Designing a minibinder for a nuclease domain

How can a small protein cover a surface where oily side chains lie among charged ones? Burying the former is favorable, while burying the latter without a partner is costly. That is the problem posed by the strands and loops of this target, the Phage-Barnase-EndoU-ColicinE5/D-RelE like nuclease 3 domain-containing protein. All structures and binding effects here are computed, not measured.

Target sequence: MGSGYNGYMHTKGANERFKPKKLMNELRNSGVKYTEKDVVLVTKNYNGKLLWLEKGNELSGLEHIEMRHRNDFDANTNIQDLLMKILASKPLKHFSRKKGKELADIYLYKVNSKLYLVAYGDNGYIVSFYPYGEGGNYV

Starting binder, 77 residues: VSEEFLNSPRFRRFIRHELKQILAMLRAAEARRARGEGGDEEDDAALLRRLEAEVEADDDDEVVESDDPEFRAFLAQ

Substitutions always refer to the binder. Each round is compared with the parent sequence, the best design up to that point.

Round 1. Binder Ala45 grazes target Glu58, and binder Val55 has no steady contact. In what direction, if any, would p.Ala45Arg/p.Val55Leu move predicted binding?

Result: Upward, and both are carried forward. Arg45 forms a salt bridge with target Glu58, and Leu55 packs against target Lys99. Longer side chains probably bring these partners within reach, though either could be responsible.

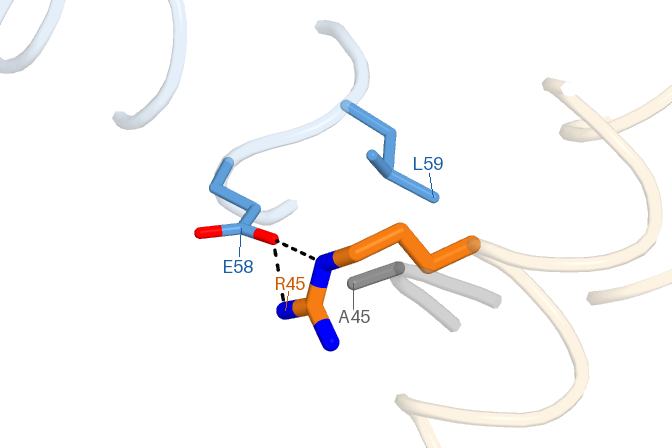
p.Ala45Arg near target Glu58 and Leu59, with the old side chain gray, the new one orange and target residues blue. Each close-up shows one of several predicted models, with close polar atoms joined by dashes; the discussion ignores those that don't recur across predictions.

Round 2. Binder Glu37 forms a salt bridge with target Lys37 but sits near the like-charged target Asp38. Is the binder improved by p.Glu37Asp?

Result: It appears not; predicted binding holds level and the parent stays. The shorter aspartate hardly reaches the lysine, suggesting that this bridge is worth little overall.

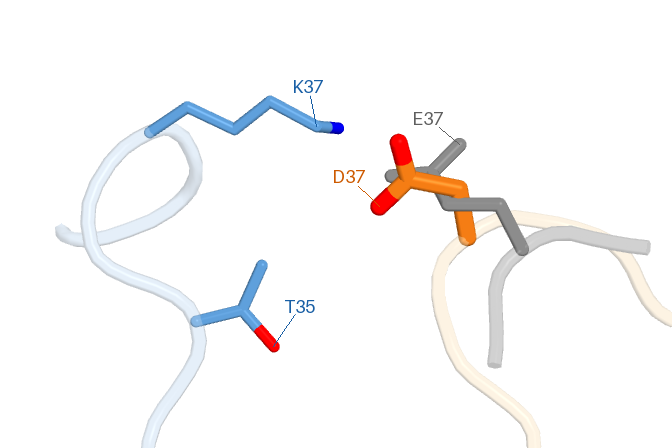
p.Glu37Asp near target Thr35 and Lys37.

Round 3. Binder Leu6 brushes target Leu108, and binder Gln21 touches target Val139. Binder Ile22 and Leu26 cover a nonpolar patch including target Ala104, Ile106 and Val127. Does p.Leu6Phe/p.Gln21Glu/p.Ile22Leu/p.Leu26Arg make a weaker binder?

Result: Yes, far weaker by prediction, with no reliable placement on the target. Burying arginine in that patch is a plausible cause, but the substitutions cannot be separated.

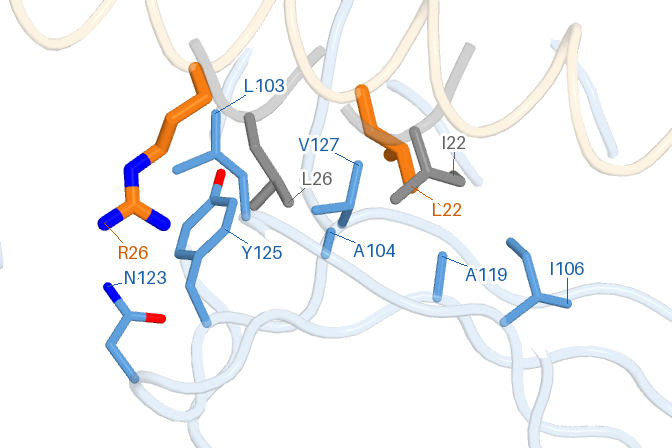
p.Ile22Leu and p.Leu26Arg near target Ala104, Ile106, Ala119 and Val127.

Round 4. Binder Arg32 hydrogen bonds to target Asn57 and Tyr125. Is p.Arg32Tyr likely to strengthen binding?

Result: No, it is predicted to weaken it. Tyrosine makes neither bond and only skims target Asn57. A rigid ring apparently cannot replace arginine's flexible reach and multiple hydrogen-bond donors.

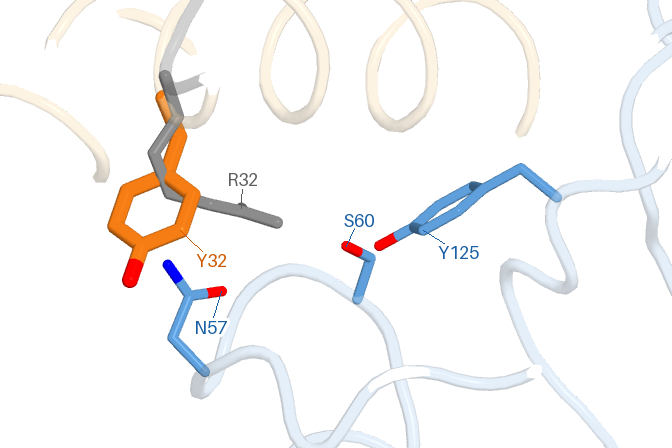
p.Arg32Tyr near target Asn57, Ser60 and Tyr125.

Round 5. Binder Asp58 pairs with target Lys99, and binder Ser66 bonds backbone to backbone with target His94. If p.Asp58Tyr/p.Ser66Asp were made, would the binder be stronger or weaker?

Result: Much weaker, the prediction says, and no trustworthy complex emerges. Removing a salt bridge or disturbing the backbone pairing could each loosen this loop.

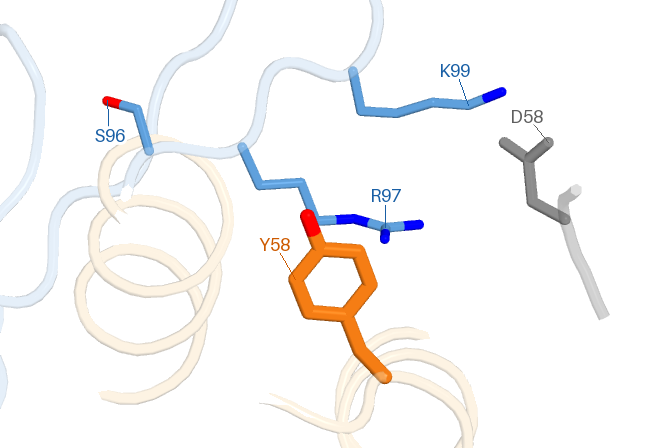
p.Asp58Tyr, overlaid on the parent's pose, near target Ser96, Arg97 and Lys99.

Round 6. Binder Leu6 lightly touches target Leu108, as binder Val63 does target Phe95 and Ser96. Which way, if any, would p.Leu6Tyr/p.Val63Ile move binding?

Result: Sharply downward in the model. Tyr6 rests on target Lys93, Ile63 grazes target Ser96, and the binder shifts. Added bulk may dislodge it, although these contacts do little to explain so large a loss.

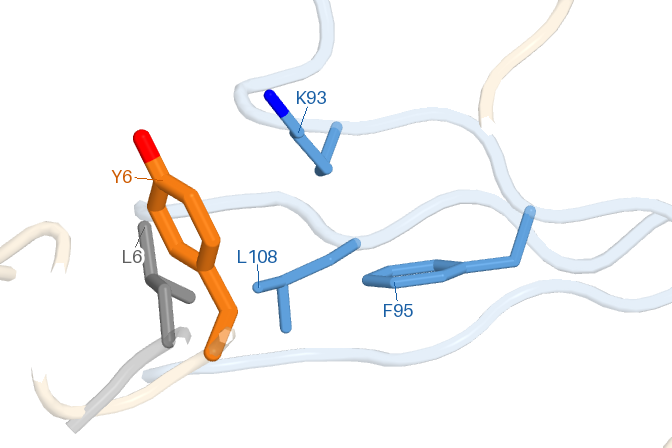
p.Leu6Tyr near target Lys93, Phe95 and Leu108.

Round 7. Binder Ile15 lies against target Phe95 and Ile106, and binder Asp67 forms a salt bridge with target Lys93. Does p.Ile15Met/p.Asp67Trp improve the binder?

Result: It appears not; predicted binding worsens greatly and the binder's position becomes uncertain. Tryptophan cannot supply the negative charge, and flexible methionine may fit less snugly. Either could matter.

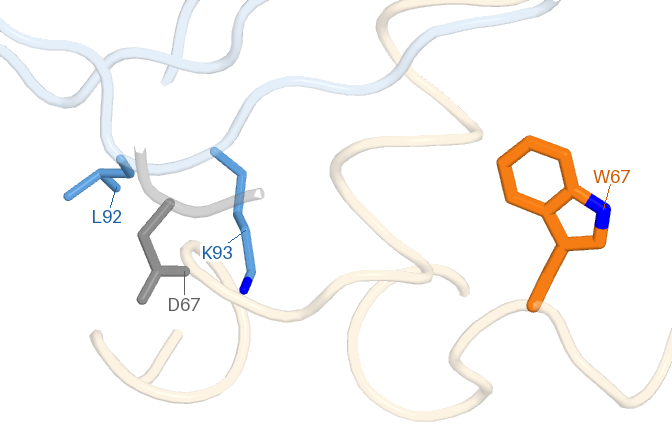
p.Asp67Trp, overlaid on the parent's pose, near target Leu92 and Lys93.

Round 8. Binder Val64 meets target Ser96 through a backbone hydrogen bond. Might p.Val64Tyr make this a weaker binder?

Result: Not weaker; stronger by prediction, and it joins the parent sequence. Tyr64 keeps the bond and lays its ring against target Lys98. Lysine's hydrocarbon stem suits an aromatic partner, which likely explains the gain.

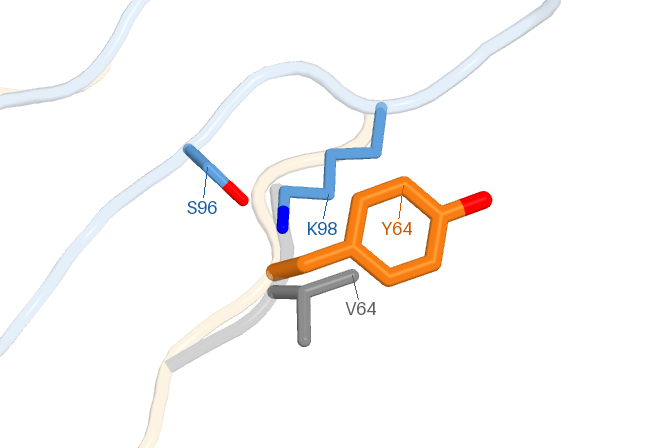
p.Val64Tyr near target Ser96 and Lys98.

Round 9. Binder Arg12 has no lasting contact, while binder Ile22 touches target Ala104, Ile106, Ala119 and Val127. Is p.Arg12Asn/p.Ile22Val likely to strengthen binding?

Result: No, a large loss is predicted. The binder shifts, Val22 reaches only target Ile106, and Asn12 finds no partner. Valine may underfill the patch, though asparagine could also destabilize the helix.

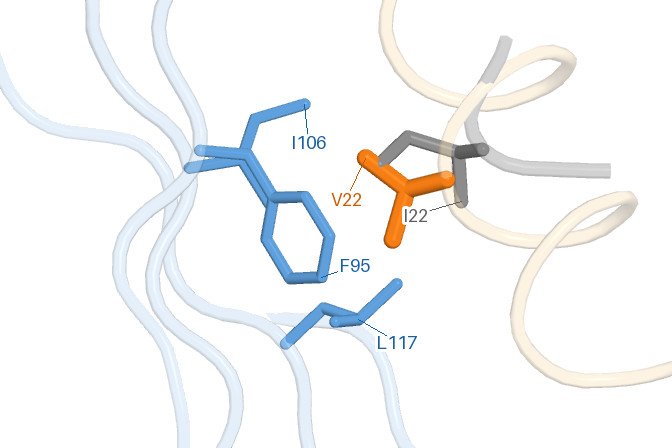
p.Ile22Val near target Phe95, Ile106 and Leu117, with the old binder overlaid on the new pose.

Round 10. The parent still has Ile22 on that nonpolar patch. With p.Ile22Thr alone, would you expect a stronger or weaker binder?

Result: Far weaker, as computed. Threonine stays against target Ala104, Ala119 and Val127 but loses target Ile106. This single substitution shows that the position matters, probably because it needs a full-sized hydrophobic side chain and tolerates a hydroxyl poorly.

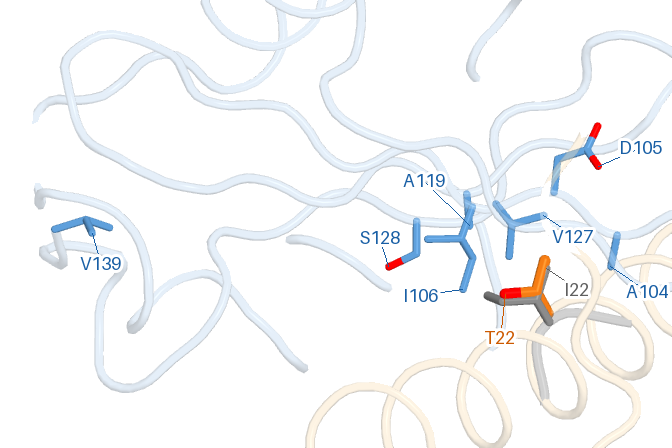
p.Ile22Thr near target Ala104, Ile106, Ala119 and Val127.

Round 11. Binder Glu41 has no steady partner. Binder Tyr64 rests on target Lys98, binder Phe71 on target Leu92 and Lys93, and binder Phe74 on target Lys110. In what direction, if any, would p.Glu41Ser/p.Tyr64Trp/p.Phe71Tyr/p.Phe74Ile move binding?

Result: In neither; the prediction stays put, as does the parent. Trp64 keeps the backbone bond and covers target Ser96 and Lys98, while the other three make no steady contact. Either ring seems acceptable at 64, and the two phenylalanines may be dispensable, unless gains offset losses.

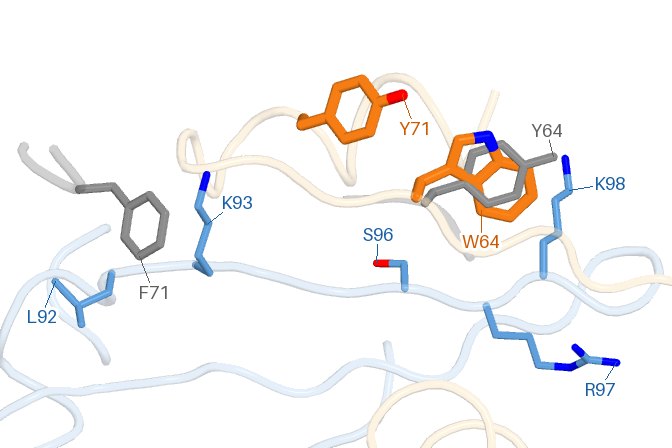
p.Tyr64Trp and p.Phe71Tyr near target Leu92, Lys93, Ser96 and Lys98.

Round 12. Binder Phe14 nestles against target Leu117, Tyr130 and Tyr132, while binder Asp44 skims target Asn57 and Leu59. Is the binder improved by p.Phe14Leu/p.Asp44Ser?

Result: It appears not; predicted binding falls steeply, with no dependable docked structure. Losing a ring beside two tyrosines is the likelier cause, although it is not tested alone.

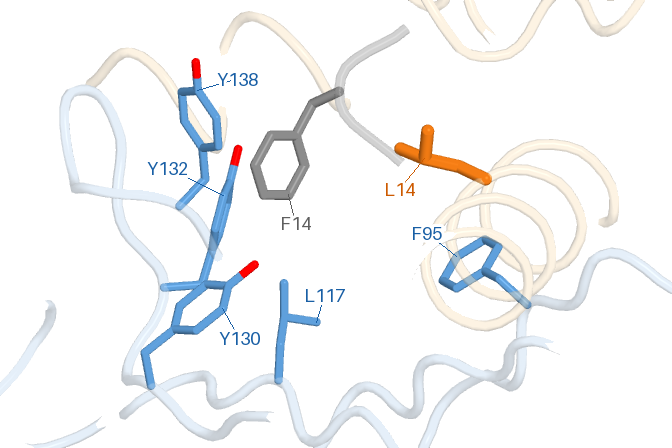
p.Phe14Leu, overlaid on the parent's pose, near target Leu117, Tyr130 and Tyr132.

Round 13. Binder Leu23 touches target Ala104, and binder Met25 touches target Ser60, His64 and Val127. Binder Leu48 meets target Leu59, and binder Asp60 meets target Lys99. Does p.Leu23Met/p.Met25Gln/p.Leu48Phe/p.Asp60Asn make a weaker binder?

Result: Not weaker; it is predicted to be stronger, and all four are kept. Met23 stretches along target Arg97 to Lys99 and Glu102 to Ala104. Gln25 hydrogen bonds to target His64 and the backbone of target Leu59. Phe48 stays on that leucine, and the Asn60 backbone bonds to target Arg97. Broader packing and better polar pairing may both contribute.

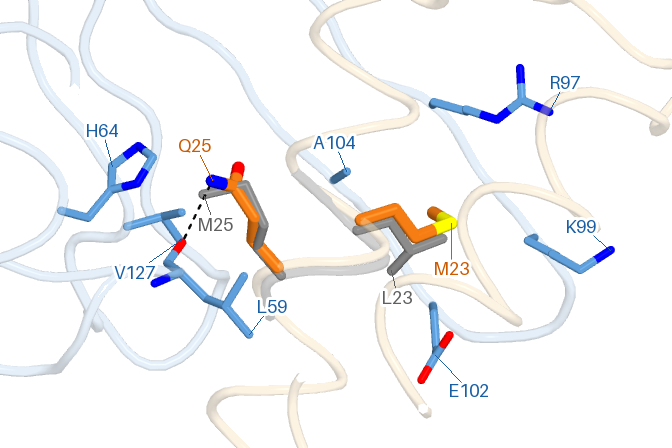
p.Leu23Met and p.Met25Gln near target Leu59, His64, Arg97, Glu102 and Ala104.

Round 14. Binder Leu51 makes no steady target contact. Is p.Leu51Ala likely to strengthen binding?

Result: No, it is predicted to be neutral and is not kept. Alanine has no partner either. Binder Arg72 and Leu75 lose contacts, apparently at little cost.

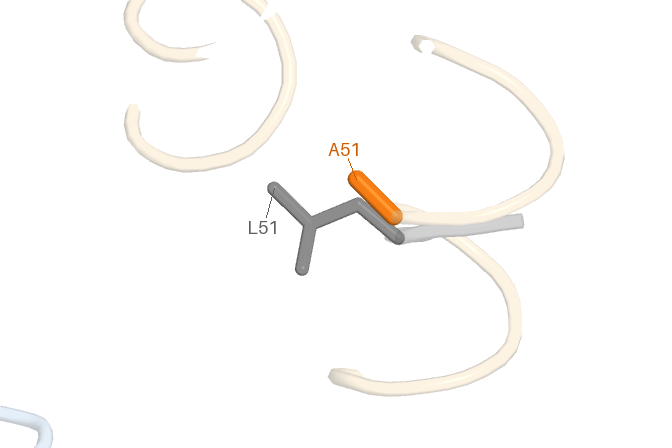
p.Leu51Ala, with no target residue close enough to draw.

Round 15. Binder Arg13 has no regular partner, and binder Ile22 now covers target Ala104, Ile106 and Ala119. If p.Arg13Glu/p.Ile22Thr were made, would the binder be stronger or weaker?

Result: Much weaker in the model, with no credible placement. This agrees with the earlier threonine result, though the charge reversal may add to the loss.

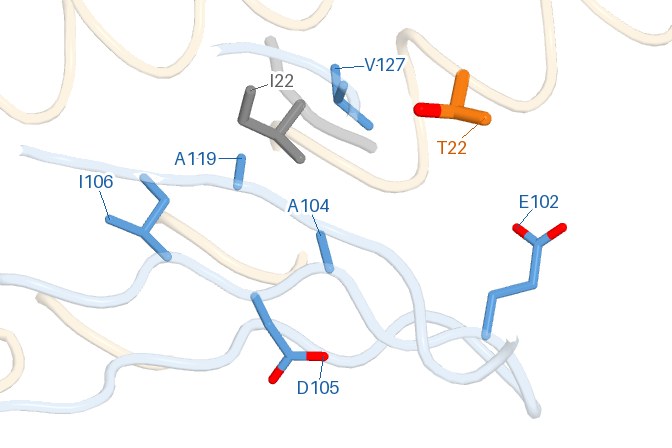
p.Ile22Thr, overlaid on the parent's pose, near target Ala104, Ile106, Ala119 and Val127.

Round 16. Binder Glu18 touches target Ile106 and hydrogen bonds to target Tyr130, while binder Arg27 pairs with target Glu102. Binder Glu62 grazes target Ser96 and Arg97, and binder Ser66 grazes target His94. Which way, if any, would p.Glu18Ser/p.Arg27Met/p.Glu62Lys/p.Ser66Val move binding?

Result: Downward, by prediction. Ser18 loses the hydrogen bond, Met27 loses the salt bridge, and Lys62 remains marginal. Val66 gains packing and a backbone bond with target His94, evidently too little to compensate.

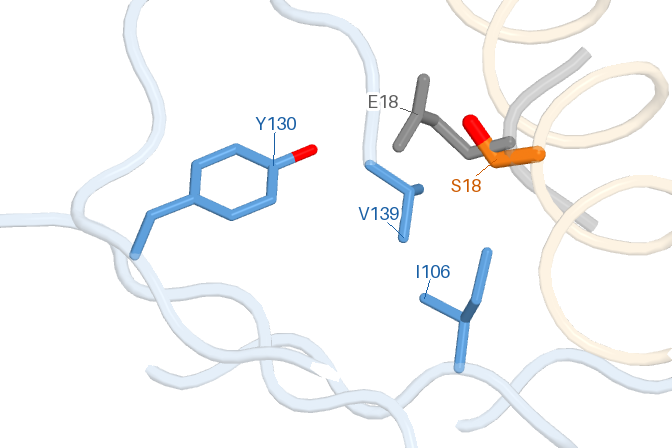
p.Glu18Ser near target Ile106, Tyr130 and Val139.

Round 17. Binder Ile15 rests on target Phe95, which binder Arg12 brushes, and binder Ala28 skims target Leu59. Binder Arg72 bonds to target Ser96, Asp105 and Asp122. Does p.Arg12Met/p.Ile15Lys/p.Ala28Val/p.Arg72Ile improve the binder?

Result: It appears not; computed binding is far worse. Met12 and Lys15 both touch target Phe95, and Lys15 also bonds to target Tyr132. Val28 changes little, while Ile72 loses all steady contact. A charge among aromatic rings and the lost salt bridges are both plausible causes.

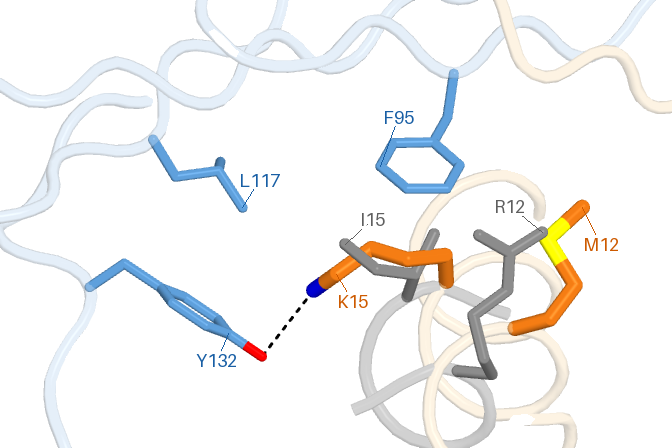
p.Ile15Lys and p.Arg12Met near target Phe95, Leu117 and Tyr132.

Round 18. Binder Glu56 has no steady target contact. Might p.Glu56Leu make this a weaker binder?

Result: Not weaker, just equivalent by prediction, so the parent stays. Leucine also finds no partner, so the target probably gains nothing from it.

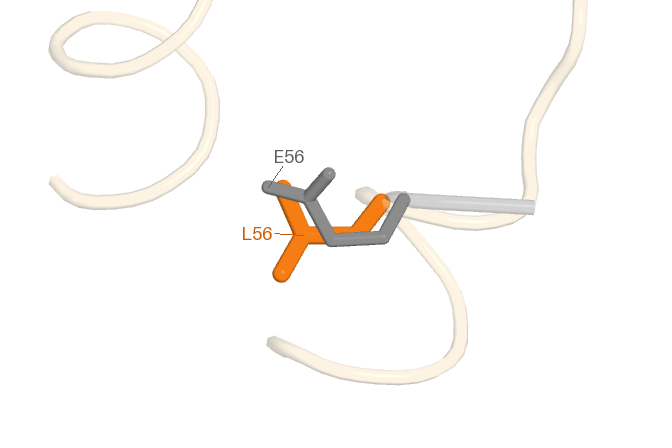
p.Glu56Leu, with no target residue close enough to draw.

The best design comes from round 13 and carries p.Leu23Met/p.Met25Gln/p.Ala45Arg/p.Leu48Phe/p.Val55Leu/p.Asp60Asn/p.Val64Tyr. It is predicted to bind far better than the starting binder, with a confidently modelled interface.

Final sequence: VSEEFLNSPRFRRFIRHELKQIMAQLRAAEARRARGEGGDEEDDRALFRRLEAELEADDNDEVYESDDPEFRAFLAQ

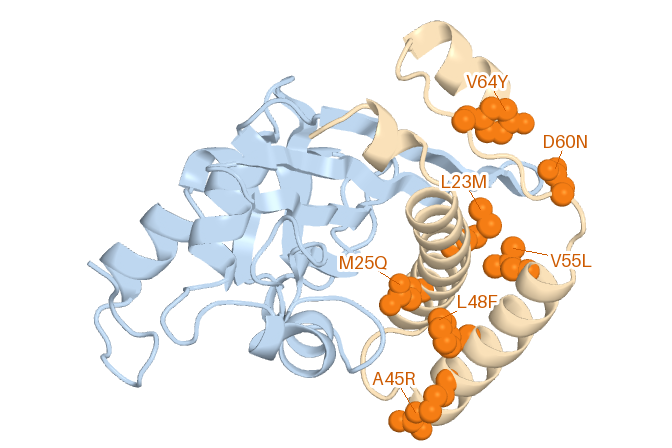
The final complex, target pale blue and binder pale orange, with side chains that differ from the start as orange spheres.

What does this target want from a binder? The predictions favor a hydrophobic helix face across its strands. Binder Phe11, Phe14 and Ile15 cover target Phe95, Leu117 and Tyr132, while binder Leu19, Ile22, Met23 and Leu26 surround target Ala104. Isoleucine at 22 has the most direct support.

Around that core, they favor long polar side chains with matching partners: binder Glu18 with target Tyr130, binder Gln25 with target His64, binder Arg32 with target Glu54 and Tyr125, and binder Arg45 with target Glu58. They also favor an acidic binder loop beside target Lys93, Arg97 and Lys99, and an aromatic residue at binder position 64, although its contact with target Lys98 does not persist in the final model.

The predictions argue against shrinking binder residue 22 or swapping binder Arg32 for tyrosine. Less certainly, since these come only in combinations, they argue against charges at binder positions 15 and 26, losing the ring at 14, and aromatic bulk at 6.